The target is a DUF47 family protein from Thermofilum.

Target sequence: MSSIPQLVEKIAGMVPGFRGYSGGSLSADDQLIRKKVSLILDEARLRVERLEFNVKRKNVSLGLRLDDLRIELMKASQLLKQPGASSPGKASIDDESLQRLLEEDLKLISTASRIFERVVALTPALEPKEFLEKVNEAISLVVEAENVIRERDNLLKRVLLETP

Starting minibinder: SEDDAAALALIFFAQAVLDAKDTMDPKEYRKQLKAYKKNLKKSRKKVKDENIAAQIDDMLAMIDEALAQ

Computed backbone of the complex, before any changes:
Amino acid sequence: MSSIPQLVEKIAGMVPGFRGYSGGSLSADDQLIRKKVSLILDEARLRVERLEFNVKRKNVSLGLRLDDLRIELMKASQLLKQPGASSPGKASIDDESLQRLLEEDLKLISTASRIFERVVALTPALEPKEFLEKVNEAISLVVEAENVIRERDNLLKRVLLETP
Amino acid sequence: SEDDAAALALIFFAQAVLDAKDTMDPKEYRKQLKAYKKNLKKSRKKVKDENIAAQIDDMLAMIDEALAQ
Repeated sequence: MSSIPQLVEKIAGMVPGFRGYSGGSLSADDQLIRKKVSLILDEARLRVERLEFNVKRKNVSLGLRLDDLRIELMKASQLLKQPGASSPGKASIDDESLQRLLEEDLKLISTASRIFERVVALTPALEPKEFLEKVNEAISLVVEAENVIRERDNLLKRVLLETP
Repeated sequence: SEDDAAALALIFFAQAVLDAKDTMDPKEYRKQLKAYKKNLKKSRKKVKDENIAAQIDDMLAMIDEALAQ
């Protein structure tokens, strides 16, 4: 289990400007994380759209499953584009909540990166069965990302309600 | 692995900065590239996947070329 300073260092290494939710930066850091993750998911969606256009003409069933992936990516991205922690900049956060938030940030960025990797690996040259398996794996990762986003948002809501 | 996933994120974000050359403030562009170069070098030491390591090396070369301009 990583310490709070270790978690902050890992995230800041991937996201320049991340301040670890310190000194009233809760809203700014939340917006930064949401922006970075939505950037990955939106690029993945665009690649799926281009692939779907080519695949659907030759295999409708695979095209329909790619459309499911596209829709799921759009849902995940929309969750991130909703207002996050939109509070005055002085919300305080206890160490237990801070550690959970940082762990969820790492999980979210990691999962989004895995989704993108899976999408880049999709090619029409794959056998249909293998192609479908990889699309289903990508959908599962997007659902996992959605769950992390919801858990993260619930934590942020709780933190803001508990702030005096 | 966690280190491999972090490297993939860095590669993606660095590419996004490179793609934004013509739309980003030039000072911010160089600042972001330098930050990603530093963090890609750190990530390079931790990555175990040979494919991802090669992608880091390729990205570092692209950043160096961009900064030399």

All structures and binding outcomes here are computed predictions, not measurements.

## Design 1

Q: How does Phe12→Ile + Asn39→Asp affect binding?

A: Predicted binding is greatly impaired. Originally, binder Phe12 lies against target Leu39, Ile40, Glu43 and Phe116, while binder Asn39 hydrogen-bonds to the backbone of target Gly13. The variant cannot be placed reliably. Losing the broad ring may matter, but so may the added charge. The starting binder remains the template, the best design so far.

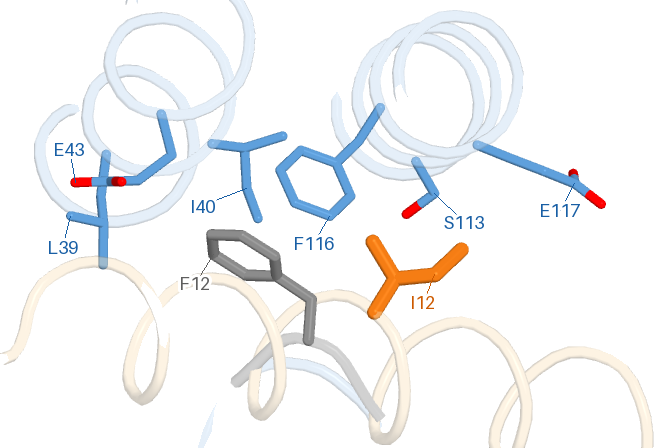
Phe12→Ile near target Leu39, Ile40, Glu43 and Phe116, with the old side chain gray, the new one orange and target residues blue. The close-ups each come from a single predicted structure, whose polar contacts are dashed; the discussion ignores those that don't recur across predictions.

## Design 2

Q: Is Ala16→Ser likely to strengthen binding?

A: No, it is predicted to be about neutral. In the binder's first helix, alanine and serine alike only graze target Leu39, probably being too short to contribute much. The template stays.

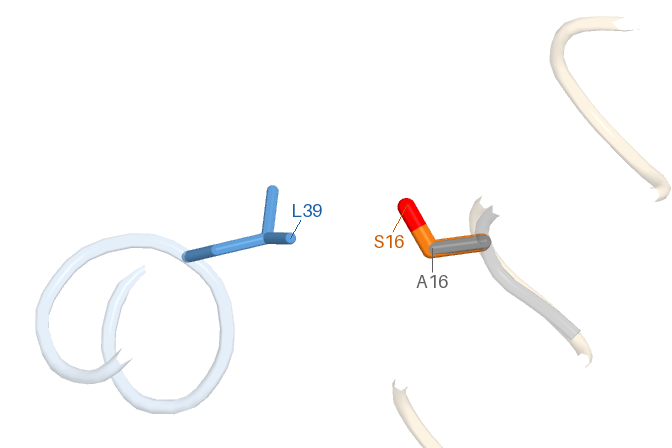
Ala16→Ser beside target Leu39.

## Design 3

Q: Is Asn39→Ser an improvement or a regression over the template?

A: A large predicted improvement. Both versions of this second-helix residue touch target Gly13 and hydrogen-bond to its backbone, so the local contacts do not explain the gain. The shorter serine may let the helix settle differently: binder Lys42 gains a salt bridge with target Glu9, and binder Tyr36 meets target Met14. Binder Ala5 also gains a backbone hydrogen bond to target Ser113, though binder Ala6 and Ala35 lose some packing. Ser39 enters the template.

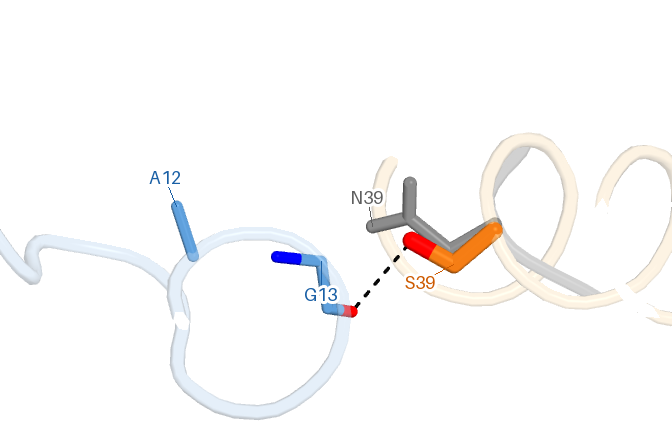
Asn39→Ser beside target Ala12 and Gly13.

## Design 4

Q: Ala9→Val + Leu10→Lys would impair recognition of the target. True?

A: Not true; recognition is predicted to improve. Binder Ala9 hardly reaches the target, whereas valine nestles against target Met14, Ile40, Ser113 and Phe116. Binder position 10 touches target Met14 before and after. Filling a largely nonpolar hollow with valine is a plausible reason, although neither change is tested alone. Both are carried forward.

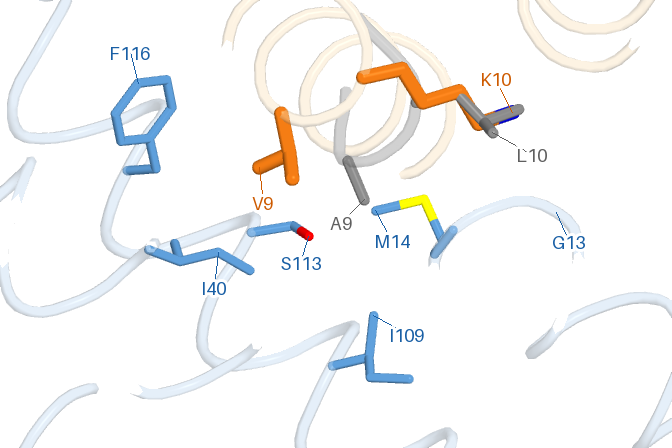
Ala9→Val + Leu10→Lys among target Met14, Ile40, Ser113 and Phe116.

## Design 5

Q: Does Phe13→Tyr cost anything in binding?

A: Yes, the predicted loss is large. Binder Phe13 rests on target Lys36 and Ile40; tyrosine keeps only Ile40. The binder shifts, and its Lys42 loses the salt bridge to target Glu9. Tyrosine adds just a hydroxyl, suggesting that this site lacks the room or a hydrogen-bond partner for it. Phe13 stays.

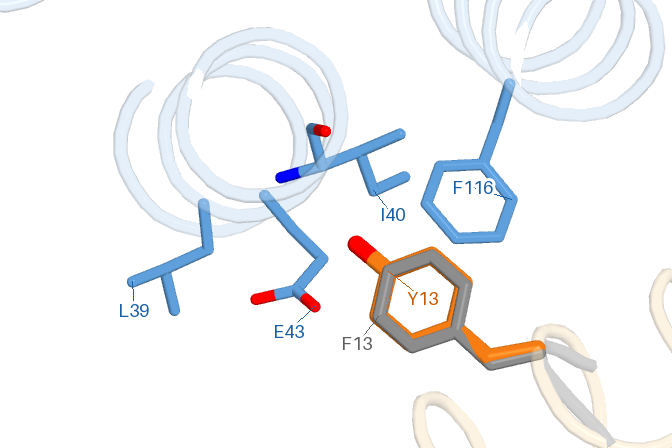
Phe13→Tyr near target Leu39, Ile40, Glu43 and Phe116, with the old binder laid onto the new pose.

## Design 6

Q: Suppose Ala5→Gln + Ala6→Glu were present. Would the binder be poorer?

A: No, it is predicted to be about as good. Binder Ala5 touches target Ser113 and Glu117; glutamine instead hydrogen-bonds to target Ser110 and leans on Arg114. Binder position 6 keeps its contact with target Met14. The new polar bonds may be offset by lost packing, including that of binder Leu8 on target Phe116. Neither change is kept.

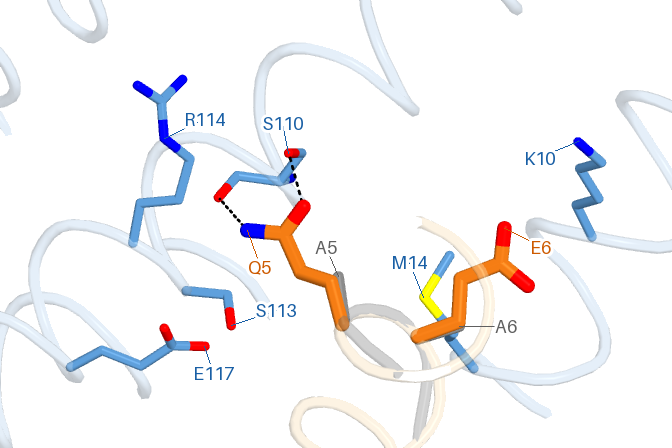
Ala5→Gln + Ala6→Glu near target Met14, Ser110 and Arg114, with the old binder laid onto the new pose.

## Design 7

Q: What is the binding outcome of Lys10→Asn?

A: Predicted binding is essentially unchanged. Binder Lys10 lies along target Met14. Asparagine hydrogen-bonds to that residue's backbone and to target Lys36, and touches target Pro16. However, the binder moves, and its Leu8 leaves target Phe116 and Glu117, so gains and losses may cancel. The template keeps lysine.

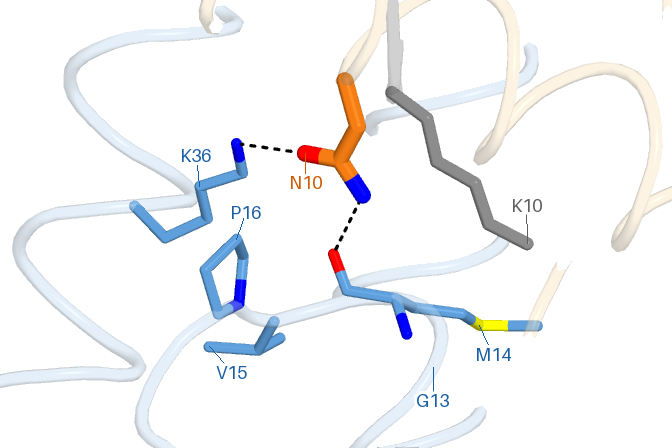
Lys10→Asn near target Met14, Pro16 and Lys36.

## Design 8

Q: Is Val9→Leu likely to strengthen binding?

A: No, it is predicted to weaken it greatly. Leucine retains valine's contacts with target Met14, Ile40 and Ser113 but loses Phe116, while binder Phe12 picks up target Ile40. Both side chains are hydrophobic, so shape is the likely problem: the longer leucine may fit poorly where compact valine sits well. Val9 stays.

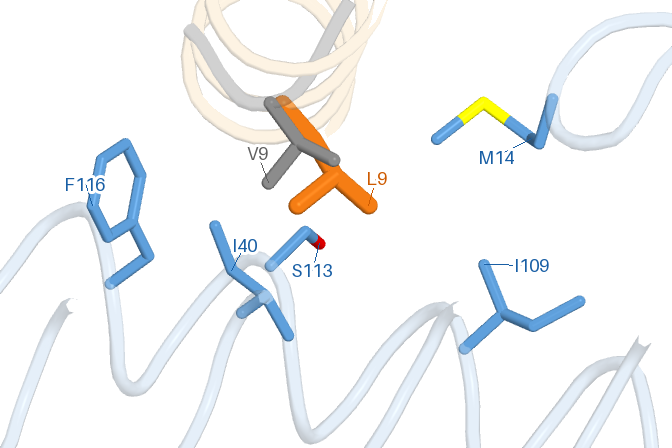
Val9→Leu among target Met14, Ile40, Ser113 and Phe116.

## Design 9

Q: Is Phe12→His + Phe13→Tyr an improvement or a regression?

A: A large predicted regression. In the template, binder Phe12 covers target Glu43 and Phe116, and binder Phe13 covers target Lys36 and Ile40. With both rings made more polar, no dependable binding arrangement emerges. Tyr13 is already damaging alone, so histidine's share is unknown. The template is unchanged.

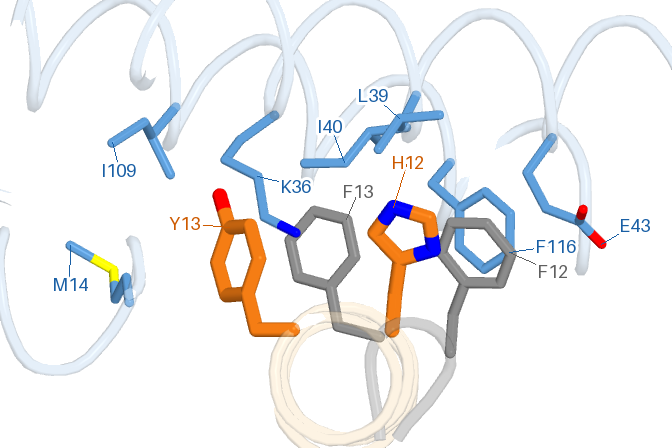
Phe12→His + Phe13→Tyr near target Lys36, Ile40, Glu43 and Phe116.

## Design 10

Q: Glu2→Ile + Ala6→Lys would impair recognition of the target. True?

A: True; predicted recognition falls sharply. In the template, binder Glu2 hydrogen-bonds to target Ser110 and binder Ala6 touches target Met14. The variant's placement is too uncertain to give contacts. Isoleucine's side chain cannot make that bond, and lysine may be unwelcome near target Lys10 and Arg114, but these possible causes cannot be separated. Neither change is kept.

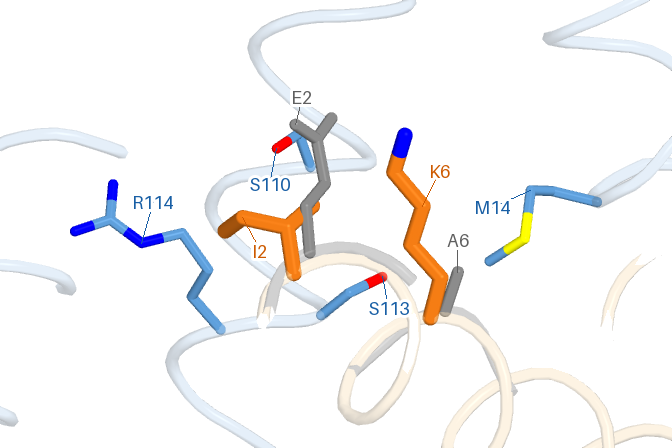
Glu2→Ile + Ala6→Lys near target Met14, Ser110 and Arg114, with the variant laid onto the template's pose.

## Design 11

Q: Does Val9→Leu + Lys42→His cost anything in binding?

A: Yes, much predicted binding is lost. Binder Leu9 again misses target Phe116, and binder His42 gives up lysine's salt bridge to target Glu9 without finding a stable partner. Because leucine alone causes a large drop, this pair does not reveal what the salt bridge is worth. The template stays.

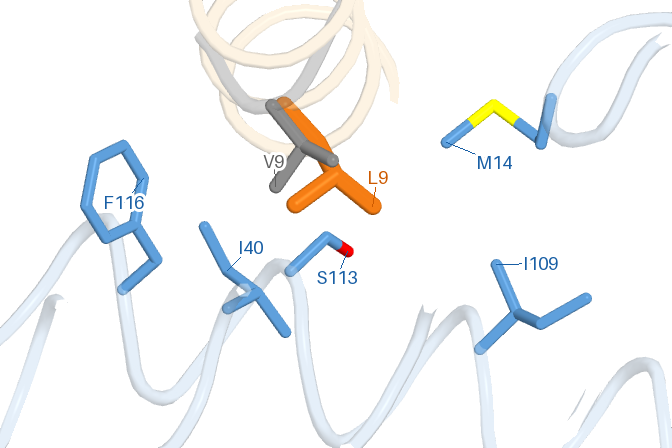
Val9→Leu beside target Met14, Ile40, Ile109 and Phe116.

## Design 12

Q: Suppose Ala5→Ser + Gln32→Ile were present. Would the binder be poorer?

A: No, it is modelled as about equally good. Serine, nearly as small as alanine, preserves the contacts with target Ser113 and Glu117. In the binder's second helix, Ile32 rests on target Pro16, which glutamine only brushes. That extra nonpolar contact brings no evident net benefit, and neither change is adopted.

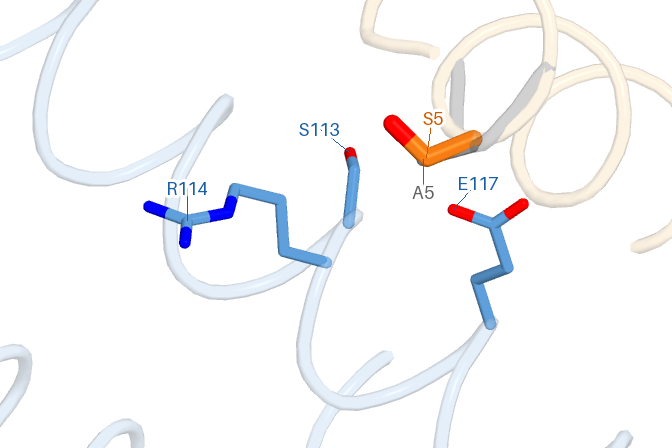
Ala5→Ser beside target Ser113, Arg114 and Glu117.

## Design 13

Q: How does binding respond to Ser1→Tyr + Leu8→Phe?

A: It is predicted to be severely impaired. At the binder's tip, Ser1 skims target Glu117, while tyrosine makes no lasting contact. Binder Phe8 meets target Phe116 and Glu117 as leucine does, but binder Ala5 loses its packing on target Ser113 and Glu117. The bulkier ring at position 8 may lift this end of the helix, though Tyr1 could contribute. Both changes are dropped.

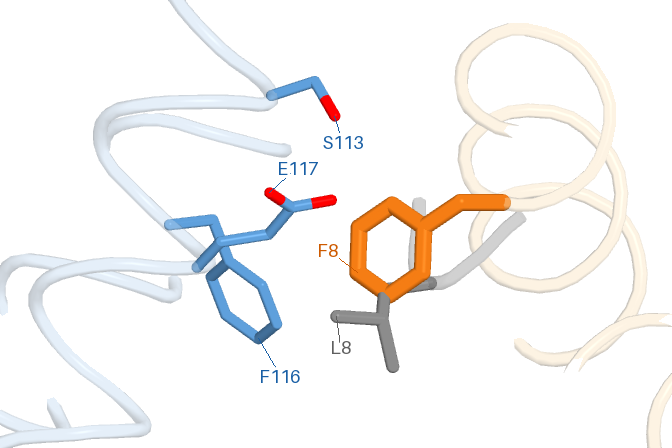
Leu8→Phe beside target Ser113, Phe116 and Glu117.

## Design 14

Q: Is Ala6→Phe + Ala16→Arg likely to strengthen binding?

A: Yes, stronger binding is predicted. Binder Ala6 reaches only target Met14, whereas phenylalanine also spreads over Ile109, Ser110 and Ser113. Binder Ala16 has no consistent partner, but the long arginine reaches target Leu39, through packing rather than a salt bridge. Both changes seem to cover surface that alanine leaves unused, and neither can take sole credit. Both enter the template.

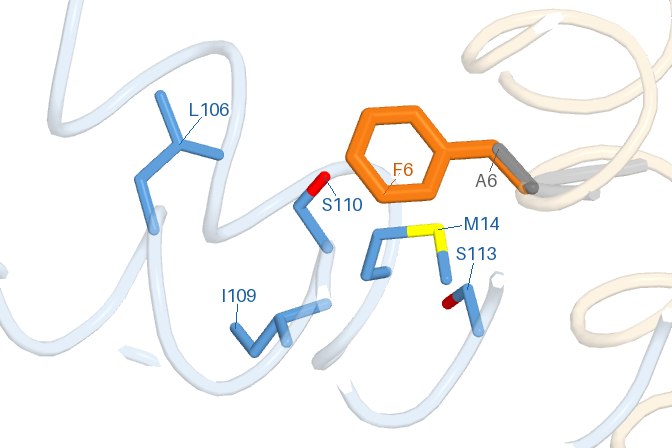
Ala6→Phe among target Met14, Ile109, Ser110 and Ser113.

## Design 15

Q: Is Ala5→Lys + Phe12→Asp an improvement or a regression?

A: A large predicted regression. Binder Ala5 sits against target Ser113, Arg114 and Glu117; lysine holds none of them. Binder Asp12 only brushes target Phe116, where the ring covers both it and Glu43, and the binder shifts. Aspartate removes nonpolar surface and may repel target Glu43, although lysine may share the blame. The template stays.

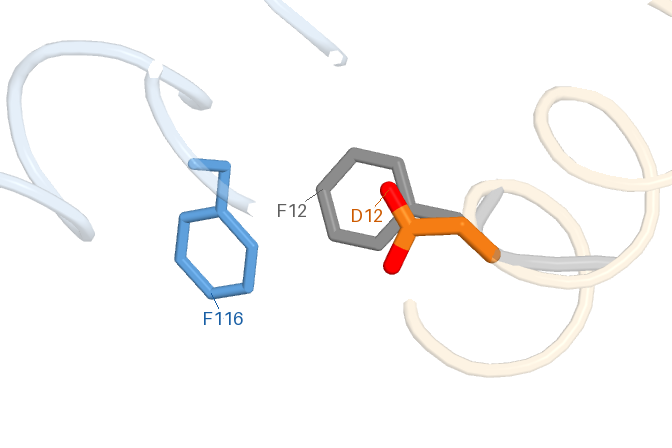
Phe12→Asp beside target Phe116, with the old binder laid onto the new pose.

## Design 16

Q: Ala5→Asn + Phe6→Thr would impair recognition of the target. True?

A: True; recognition is predicted to suffer greatly. Binder Asn5 trades alanine's packing for glancing contact with target Ser110 and Ser113. Binder Thr6 keeps target Met14 but loses Ile109, Ser110 and Ser113. Binder Glu2 swaps its hydrogen bond to target Ser110 for a salt bridge with target Lys10, apparently too little to offset the lost packing. Neither change is kept.

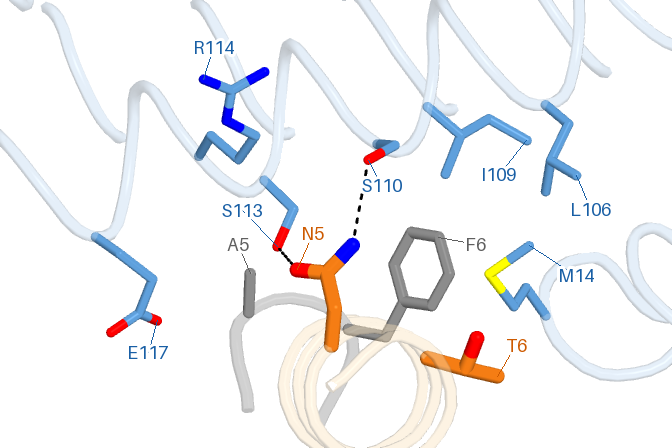
Ala5→Asn + Phe6→Thr near target Met14, Ile109, Ser110 and Ser113.

## Design 17

Q: Does Phe6→Tyr + Val9→Gly cost anything in binding?

A: Yes, the predicted cost is large. Binder Tyr6 keeps target Met14 and Ile109, exchanges Ser110 and Ser113 for Leu106, and hydrogen-bonds to the backbone of target Lys10. Binder Gly9 scarcely reaches the hollow that valine fills. Glycine probably leaves a gap and may loosen the helix, but its effect is not separated from tyrosine's. The template is unchanged.

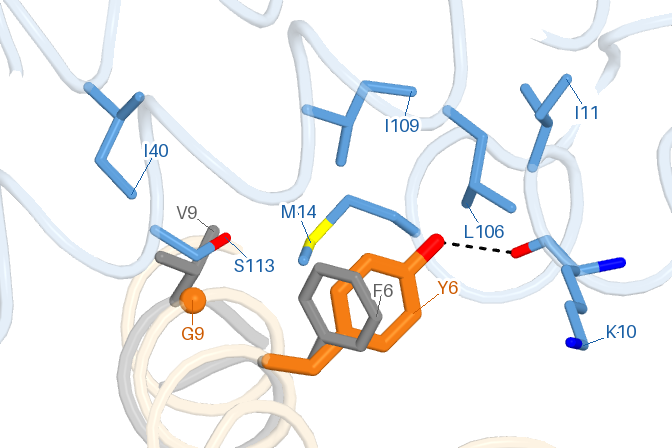
Phe6→Tyr + Val9→Gly near target Lys10, Met14, Ile40, Leu106 and Ile109.

## What the predictions favor

The best overall is design 14, which carries Ala6→Phe + Ala9→Val + Leu10→Lys + Ala16→Arg + Asn39→Ser. It is predicted to bind far better than the start, with a confidently modelled interface.

Final sequence: SEDDAFALVKIFFAQRVLDAKDTMDPKEYRKQLKAYKKSLKKSRKKVKDENIAAQIDDMLAMIDEALAQ

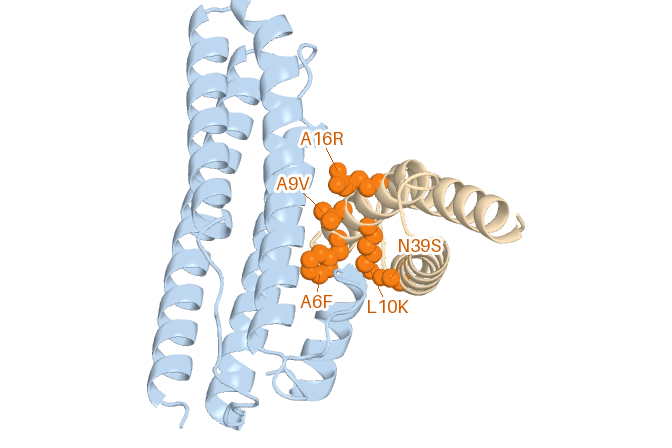
The final complex, with the target pale blue, the binder pale orange and side chains that differ from the start as orange spheres.

The predictions favor a closely fitted nonpolar face on the binder's first helix. Its Phe6 covers target Met14 and Ile109, and its compact Val9 fits between target Met14, Ile40, Ser113 and Phe116. Binder Leu8 and Phe12 meet target Phe116, while binder Phe13 lies over target Lys36, Leu39 and Ile40. The long binder Arg16 also reaches target Leu39, though its benefit is seen only together with Phe6.

On the second helix, the predictions favor a small hydrogen-bonding serine at binder position 39, against target Gly13. Binder Tyr36 meets target Pro16 and Lys36, and binder Lys42 pairs with target Glu9, but neither is tested alone. Binder positions 5, 10 and 32 accept some variation.

The clearest things to avoid in the binder are leucine at position 9 and tyrosine at 13. Paired changes also caution against replacing Phe6 or Phe12, enlarging Leu8, putting glycine at 9, or combining Ile2 with Lys6. Extra hydrogen bonds bring no predicted gain in the designs that also give up packing on target Phe116.